The target is the WYL domain of CapW, a DNA-binding transcriptional repressor from Pseudomonas aeruginosa. Its binding site combines a helix, the loop leading into it, and the edge of a beta sheet.

Target sequence: GRRLNADIVGVILRAIRETGFIEVFYQSLTDPEGGERMLSPHALVHDGNRWHVRAYCHKRKAFRDFSLTRIKCCKYVGQDR

Starting 90-residue minibinder: MLIIKFLLKKKGVEKEIYGPDASIVAEDKDNVTVKFGDKEIPMKNTPVILKDAILEVLEIAFKEGYELIFMSPVDKDGNEINKLYVGDLQ

A model of the two together, with the target as the first chain:
């Protein structure tokens, strides 16, 4: 469903505030088995329907939006220093 | 004016027992209030005021034994906001 996870939202918001980065396990429609992503989150974005985290994806070396409901787990790795 | 409505449920039970009304009311970028049940908590005007407000709601919910189901941004008339950015720049 569209159920959010407070722990994931909190970790993301703290990482944004502290300029840190997170490791997430992310599943998408095109990759249903999922995979780990190392992200530097910059914002939570709501597009009128769903929440996303706008983050620099270190695997892809680009900013991407990640749907919060598709993040299955999330941990704060530390500050990017 | 921006309102973020929170749907909370009681943590650790199988039944969907919903928590008290919880919301963030942002009159403007400098005037933001957290409402949680009967509590009203004015937020400090900071560069990250909406982030801090969301974290405040989540901390109160955790202390009171609730977990988050949804956050729904709406305008003063209850219409869904097409886009909302909660970041280190706003």
């Amino acid at each position: 469903g569209r159920r959010l996870n407070a722990d994931i939202v909190g970790v993301i918001l703290r990482a944004i505030r502290e300029t840190g980065f997170i490791e997430v396990f992310y599943q998408s429609l095109t990759d249903p088995e999922g995979g780990e992503r190392m992200l530097s989150p910059h914002a939570l974005v709501h597009d009128g329907n769903r929440w996303h985290v706008r983050a620099y994806c270190h695997k892809r070396k680009a900013f991407r939006d990640f749907s919060l409901t598709r993040i299955k787990c999330c941990k704060y790795v530390g500050q990017d220093r | 004016m921006l309102i973020i409505k929170f749907l909370l449920k009681k943590k650790g039970v199988e039944k969907e027992i919903y928590g008290p009304d919880a919301s963030i009311v942002a009159e403007d970028k400098d005037n933001v209030t957290v409402k949680f049940g009967d509590k009203e908590i004015p937020m400090k005007n900071t560069p990250v005021i909406l982030k801090d407000a969301i974290l405040e709601v989540l901390e109160i919910a955790f202390k009171e034994g609730y977990e988050l189901i949804f956050m729904s941004p709406v305008d003063k008339d209850g219409n869904e906001i097409n886009k909302l950015y909660v970041g280190d720049l706003q």

On the target, the loop carries R3 and L4, the helix presents A6, V9, G10, L13 and R17, and the sheet contributes H42 through H46 and W51. All structures here are modeled, and every verdict on binding is a prediction rather than a measurement. Each variant makes swaps in the best binder so far, called the template.

## Variant 1: L55->E, Y85->F, V86->E

Binder L55 rests against target G10 and L13, and Y85 against A43 and V45. V86 pairs its backbone with target L44 and touches W51. Here's the deal with this variant: it is predicted to bind far worse.

No reliable pose emerges. Putting two negative charges at hydrophobic contacts is a plausible cause, though the swaps cannot be separated.

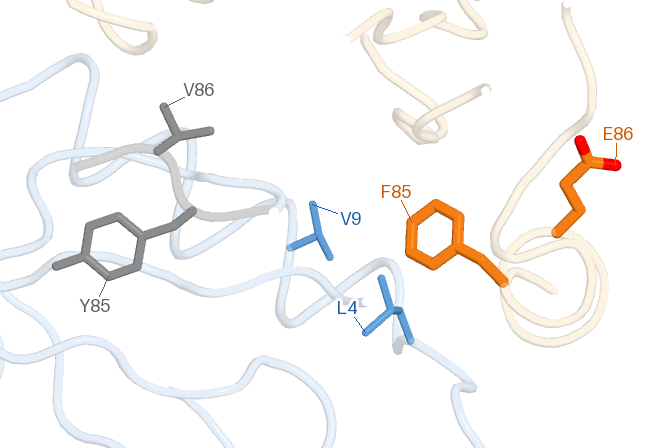
Y85->F and V86->E near target L4 and V9, with the old binder overlaid on the new pose (old side chains gray, new ones orange, target residues blue). Each close-up shows one of several predicted models, with close polar atoms joined by dashes; the text goes by what most predictions agree on, which may be fewer bonds.

## Variant 2: V48->H, K83->Y, D88->P

Of these binder loop residues, V48 has no steady contact, K83 grazes target H46, D47 and G48, and D88 grazes I16 and H42. The modeled complex holds together far more tightly than the template's.

H48 now meets target R17, Y83 takes over V45 from binder Y85, and P88 lies against H42. Binder E67 also gains a salt bridge to R3, and Y85 a hydrogen bond to H42. Firmer loop contacts probably help, and all three swaps enter the template.

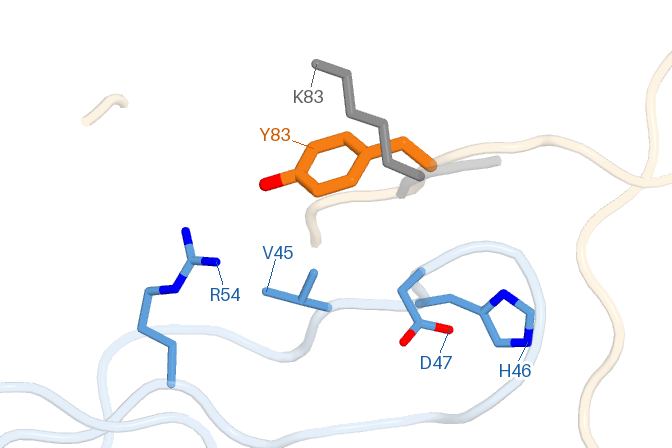
K83->Y with target V45, H46, D47 and R54.

## Variant 3: E67->A, M71->L, P88->D

Binder E67 pairs with target R3, and P88 touches H42. M71 nestles against target L4 and W51, with a backbone hydrogen bond to the latter. So altered, the binder is expected to engage the target far less readily.

Its placement becomes uncertain. Disturbing several contacts at once may be responsible.

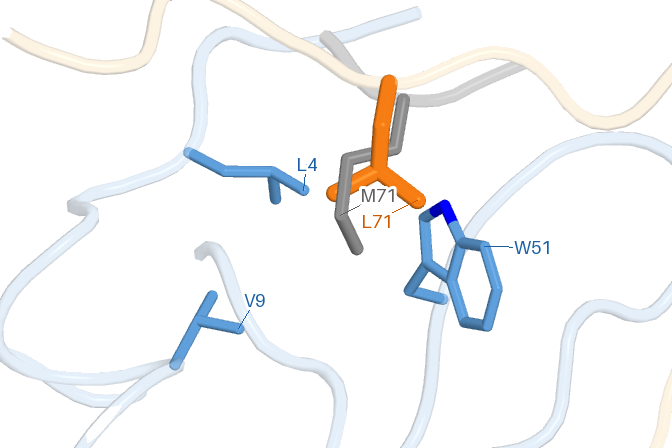
M71->L with target L4, V9 and W51.

## Variant 4: D52->Q, L58->Q, P88->L

On the binder's helix, D52 forms a salt bridge with target R17, and L58 covers A6 and V9. Loop residue P88 meets target H42. With these swaps in place, the modeled binder falls far short of the template.

There is no dependable pose to inspect, but glutamine supplies neither aspartate's charge nor leucine's oily surface, which could explain the loss.

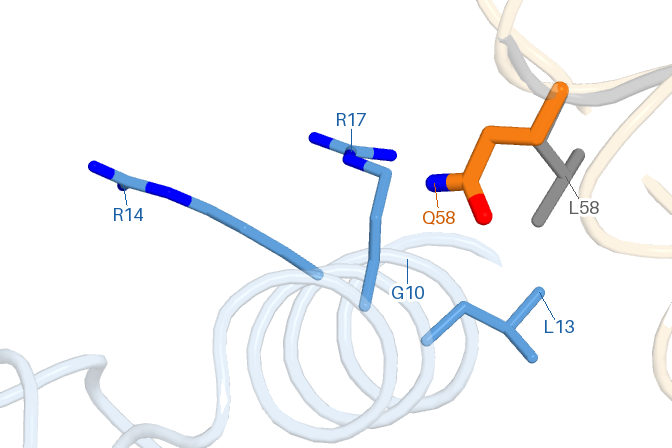
L58->Q near target G10, L13, R14 and R17, with the old binder overlaid on the new pose.

## Variant 5: I69->V, F70->I, I81->N

Binder I69 touches target R3 and pairs its backbone with L4. F70 only brushes target L4, and I81 brushes H46 and G48. Here's the upshot: predicted binding is about the same, and the template stays.

V69 loses the R3 contact but keeps the backbone bond, while I70 and N81 make little or no contact. These side chains seem to have some latitude.

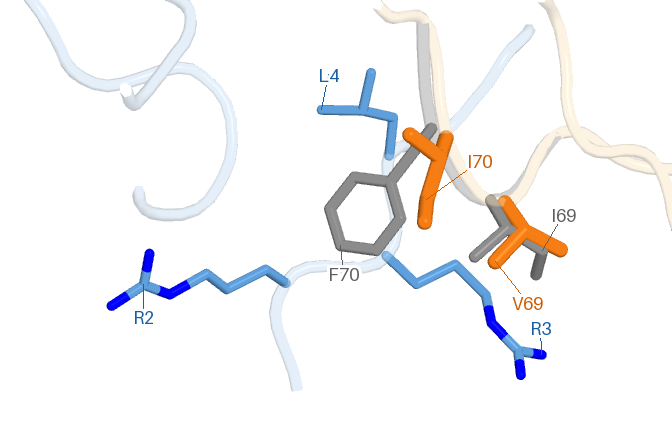
I69->V and F70->I with target R2, R3 and L4.

## Variant 6: H48->E, E67->Y, N82->A

Binder H48 leans on target R17, E67 pairs with R3, and N82 bonds backbone to backbone with G48. The resulting complex is computed to be far weaker than the template's.

A82 preserves the backbone bond, but neither E48 nor Y67 holds a steady contact. Letting go of both arginines is a likely cost.

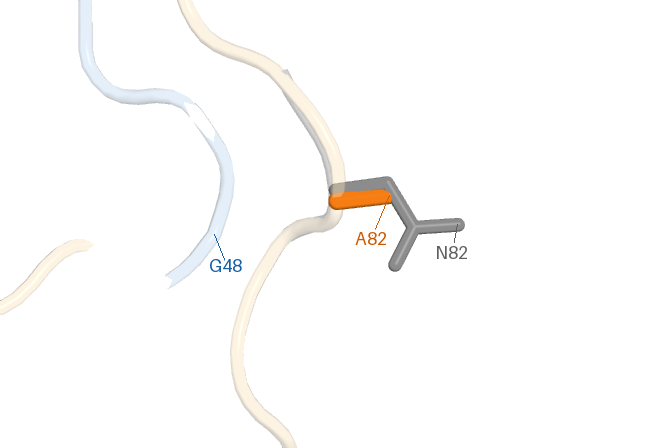
N82->A with target G48.

## Variant 7: I54->V

I54, on the binder's helix, sits against target L13. Carrying valine, the binder is predicted to bind far less readily.

V54 still reaches L13, so the contacts do not explain the drop. Perhaps valine, one carbon smaller, fills the space less snugly.

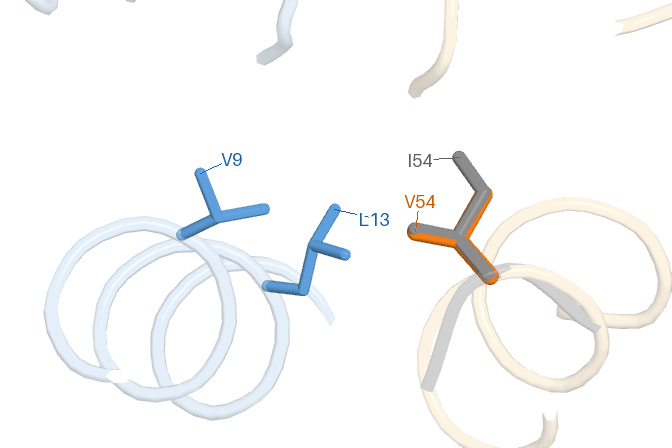
I54->V with target V9 and L13.

## Variant 8: M71->L, I81->S, Y83->L

Binder M71 contacts target L4 and W51, I81 skims H46 and G48, and Y83 covers V45. With these swaps, the binder is expected to underperform the template by a wide margin.

No convincing pose results. M71->L recurs from variant 3, suggesting that branched leucine replaces flexible methionine poorly, but the other swaps may share the blame.

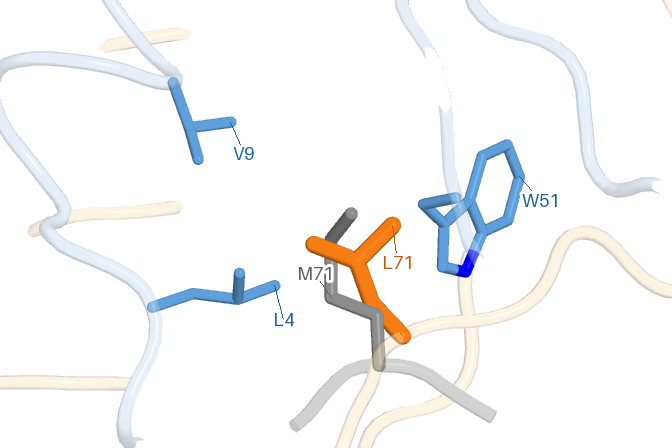
M71->L beside target L4, V9 and W51.

## Variant 9: Y85->P

Binder Y85 hydrogen-bonds to target H42 and lies against A43. Here's how this one comes out: predicted binding is far worse.

The binder cannot be placed with confidence. Proline lacks a backbone NH and restricts the chain, so it probably distorts the strand whose L84 and V86 pair with target H46 and L44.

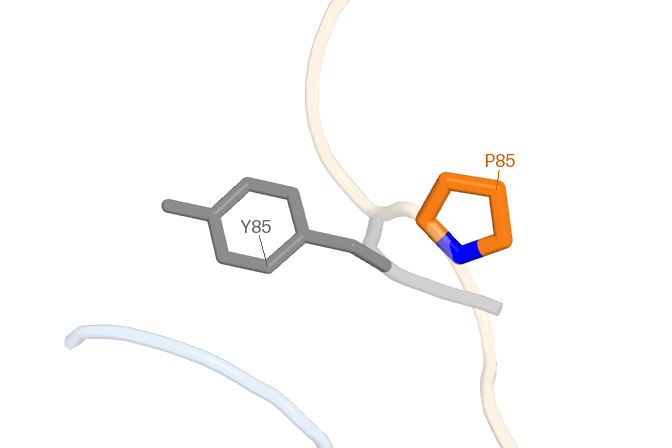
Y85->P, with the old binder overlaid on the new pose and no target residue near enough to draw.

## Variant 10: L55->K

Binder L55 spans G10, L13 and R14 on the target's helix. The predicted complex is much less tight than the template's.

K55 retains only L13, and the binder's H48 and E67 lose their target arginines. Glycine leaves a shallow hollow that likely suits leucine better than a charged group, consistent with variant 1.

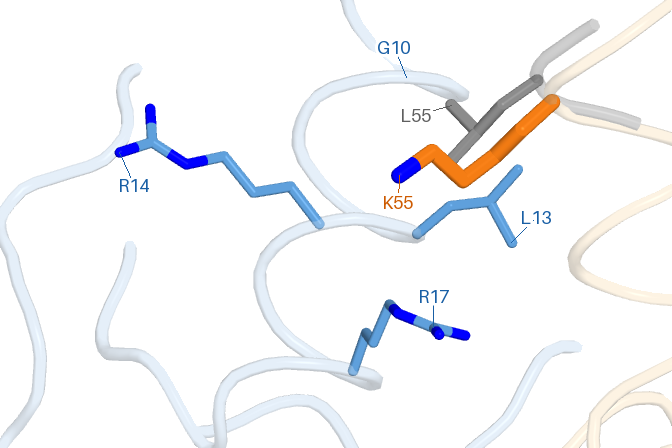
L55->K with target G10, L13, R14 and R17.

## Variant 11: L68->M

L68, on a binder strand, touches target L4 and A6. Carrying methionine, the modeled binder takes hold more readily and becomes the template.

M68 keeps both contacts and adds target V9. Its longer reach may outweigh losses elsewhere, including binder E67's salt bridge to R3.

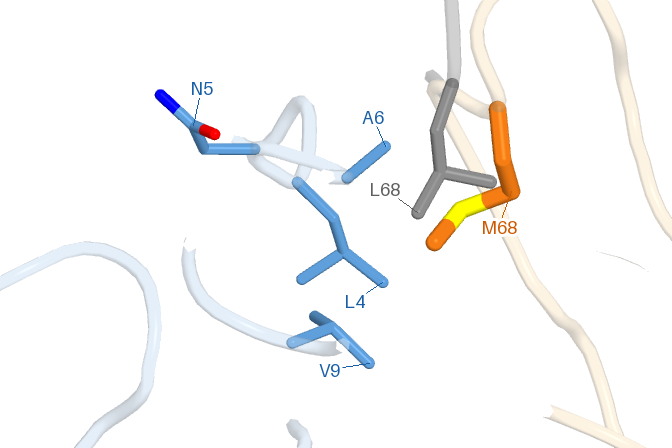
L68->M with target L4, N5, A6 and V9.

## Variant 12: I69->Y, Y85->T, V86->M

Binder I69 touches target R3 and bonds to L4's backbone, Y85 engages H42 and A43, and V86 engages L44 and W51. With these swaps in place, the binder is predicted to trail the template badly.

Y69 reaches target G1 but loses the L4 backbone bond. T85 makes only glancing contact, while M86 keeps its partners. The lost backbone pairing is one plausible cause.

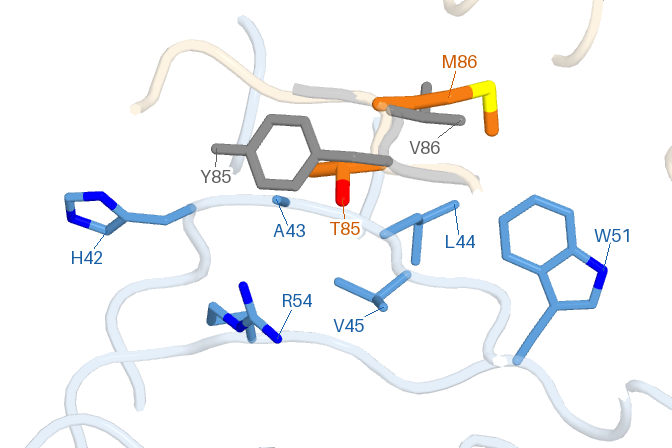
V86->M and Y85->T with target H42, A43, L44, V45, W51 and R54.

## Variant 13: H48->F, F70->D, M71->L

In this template, H48 touches target R17, F70 rests on R2 and R3, and M71 meets L4 and W51. The verdict here: computed binding is far worse.

F48 has no steady partner, D70 shifts to target G1, and L71 keeps W51 but loses L4. Suspicion of leucine at 71 grows, though that swap is never tested alone.

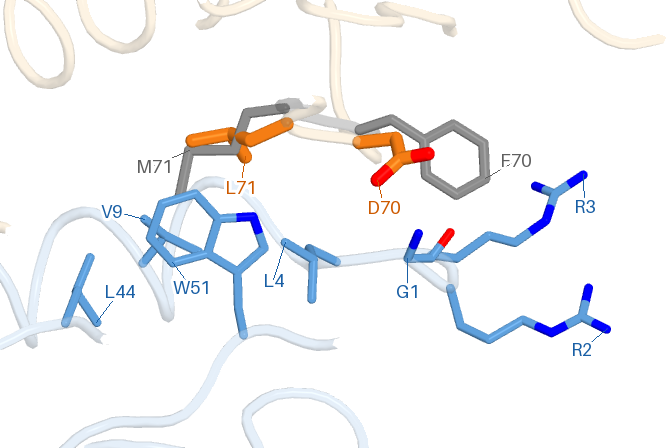
M71->L and F70->D with target G1, R2, R3, L4, V9, L44 and W51.

## Variant 14: K51->I, M68->L, Y85->E

Binder K51 lies across target L13, I16 and R17, M68 touches L4, A6 and V9, and Y85 engages H42 and A43. The complex is predicted to be tighter than the template's, and all three swaps are kept.

I51 holds the same contacts without placing a positive charge beside R17, a plausible benefit. L68 reverses variant 11 and gives up target V9, while binder E67's salt bridge returns. E85 keeps target A43 but loses the H42 bond. No single swap can take the credit.

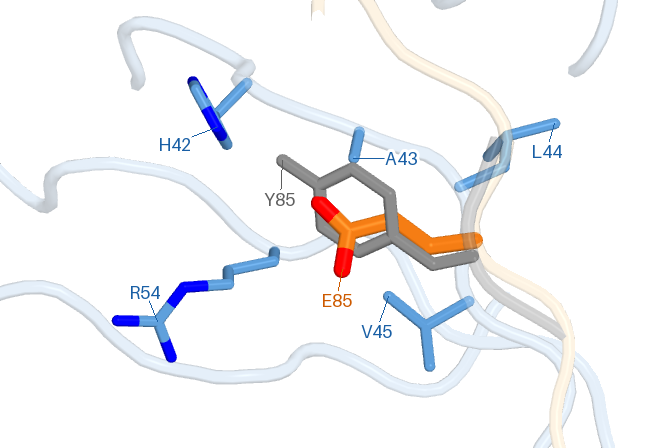
Y85->E with target H42, A43, L44, V45 and R54.

## What the target asks of a binder

Variant 14 is the best overall, predicted to bind far better than the start, with a confidently modeled interface. It carries V48->H, K51->I, K83->Y, Y85->E and D88->P.

Final sequence: MLIIKFLLKKKGVEKEIYGPDASIVAEDKDNVTVKFGDKEIPMKNTPHILIDAILEVLEIAFKEGYELIFMSPVDKDGNEINYLEVGPLQ

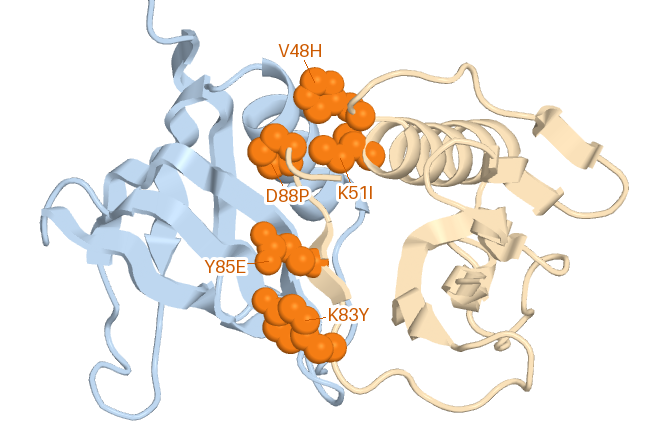
The final complex, with the target pale blue, the binder pale orange, and side chains that differ from the start as orange spheres.

Against the target's helix, the predictions favor a hydrophobic binder face of I51, I54, L55 and L58, with H48 and D52 engaging target R17. Near target L4, they favor leucine or methionine at binder position 68, and methionine at 71, which also reaches W51.

They also favor intact backbone pairing from binder positions 69, 82, 84 and 86 to target L4, G48, H46 and L44. Alongside it, the best designs place binder Y83 on V45 and P88 on H42, while position 85 need not be aromatic.

The clearest things to avoid are charge at binder position 55, shrinking I54 to valine, and proline at 85. Leucine at 71 and a bulky ring at 69 also look unfavorable, though that evidence comes only from combined swaps.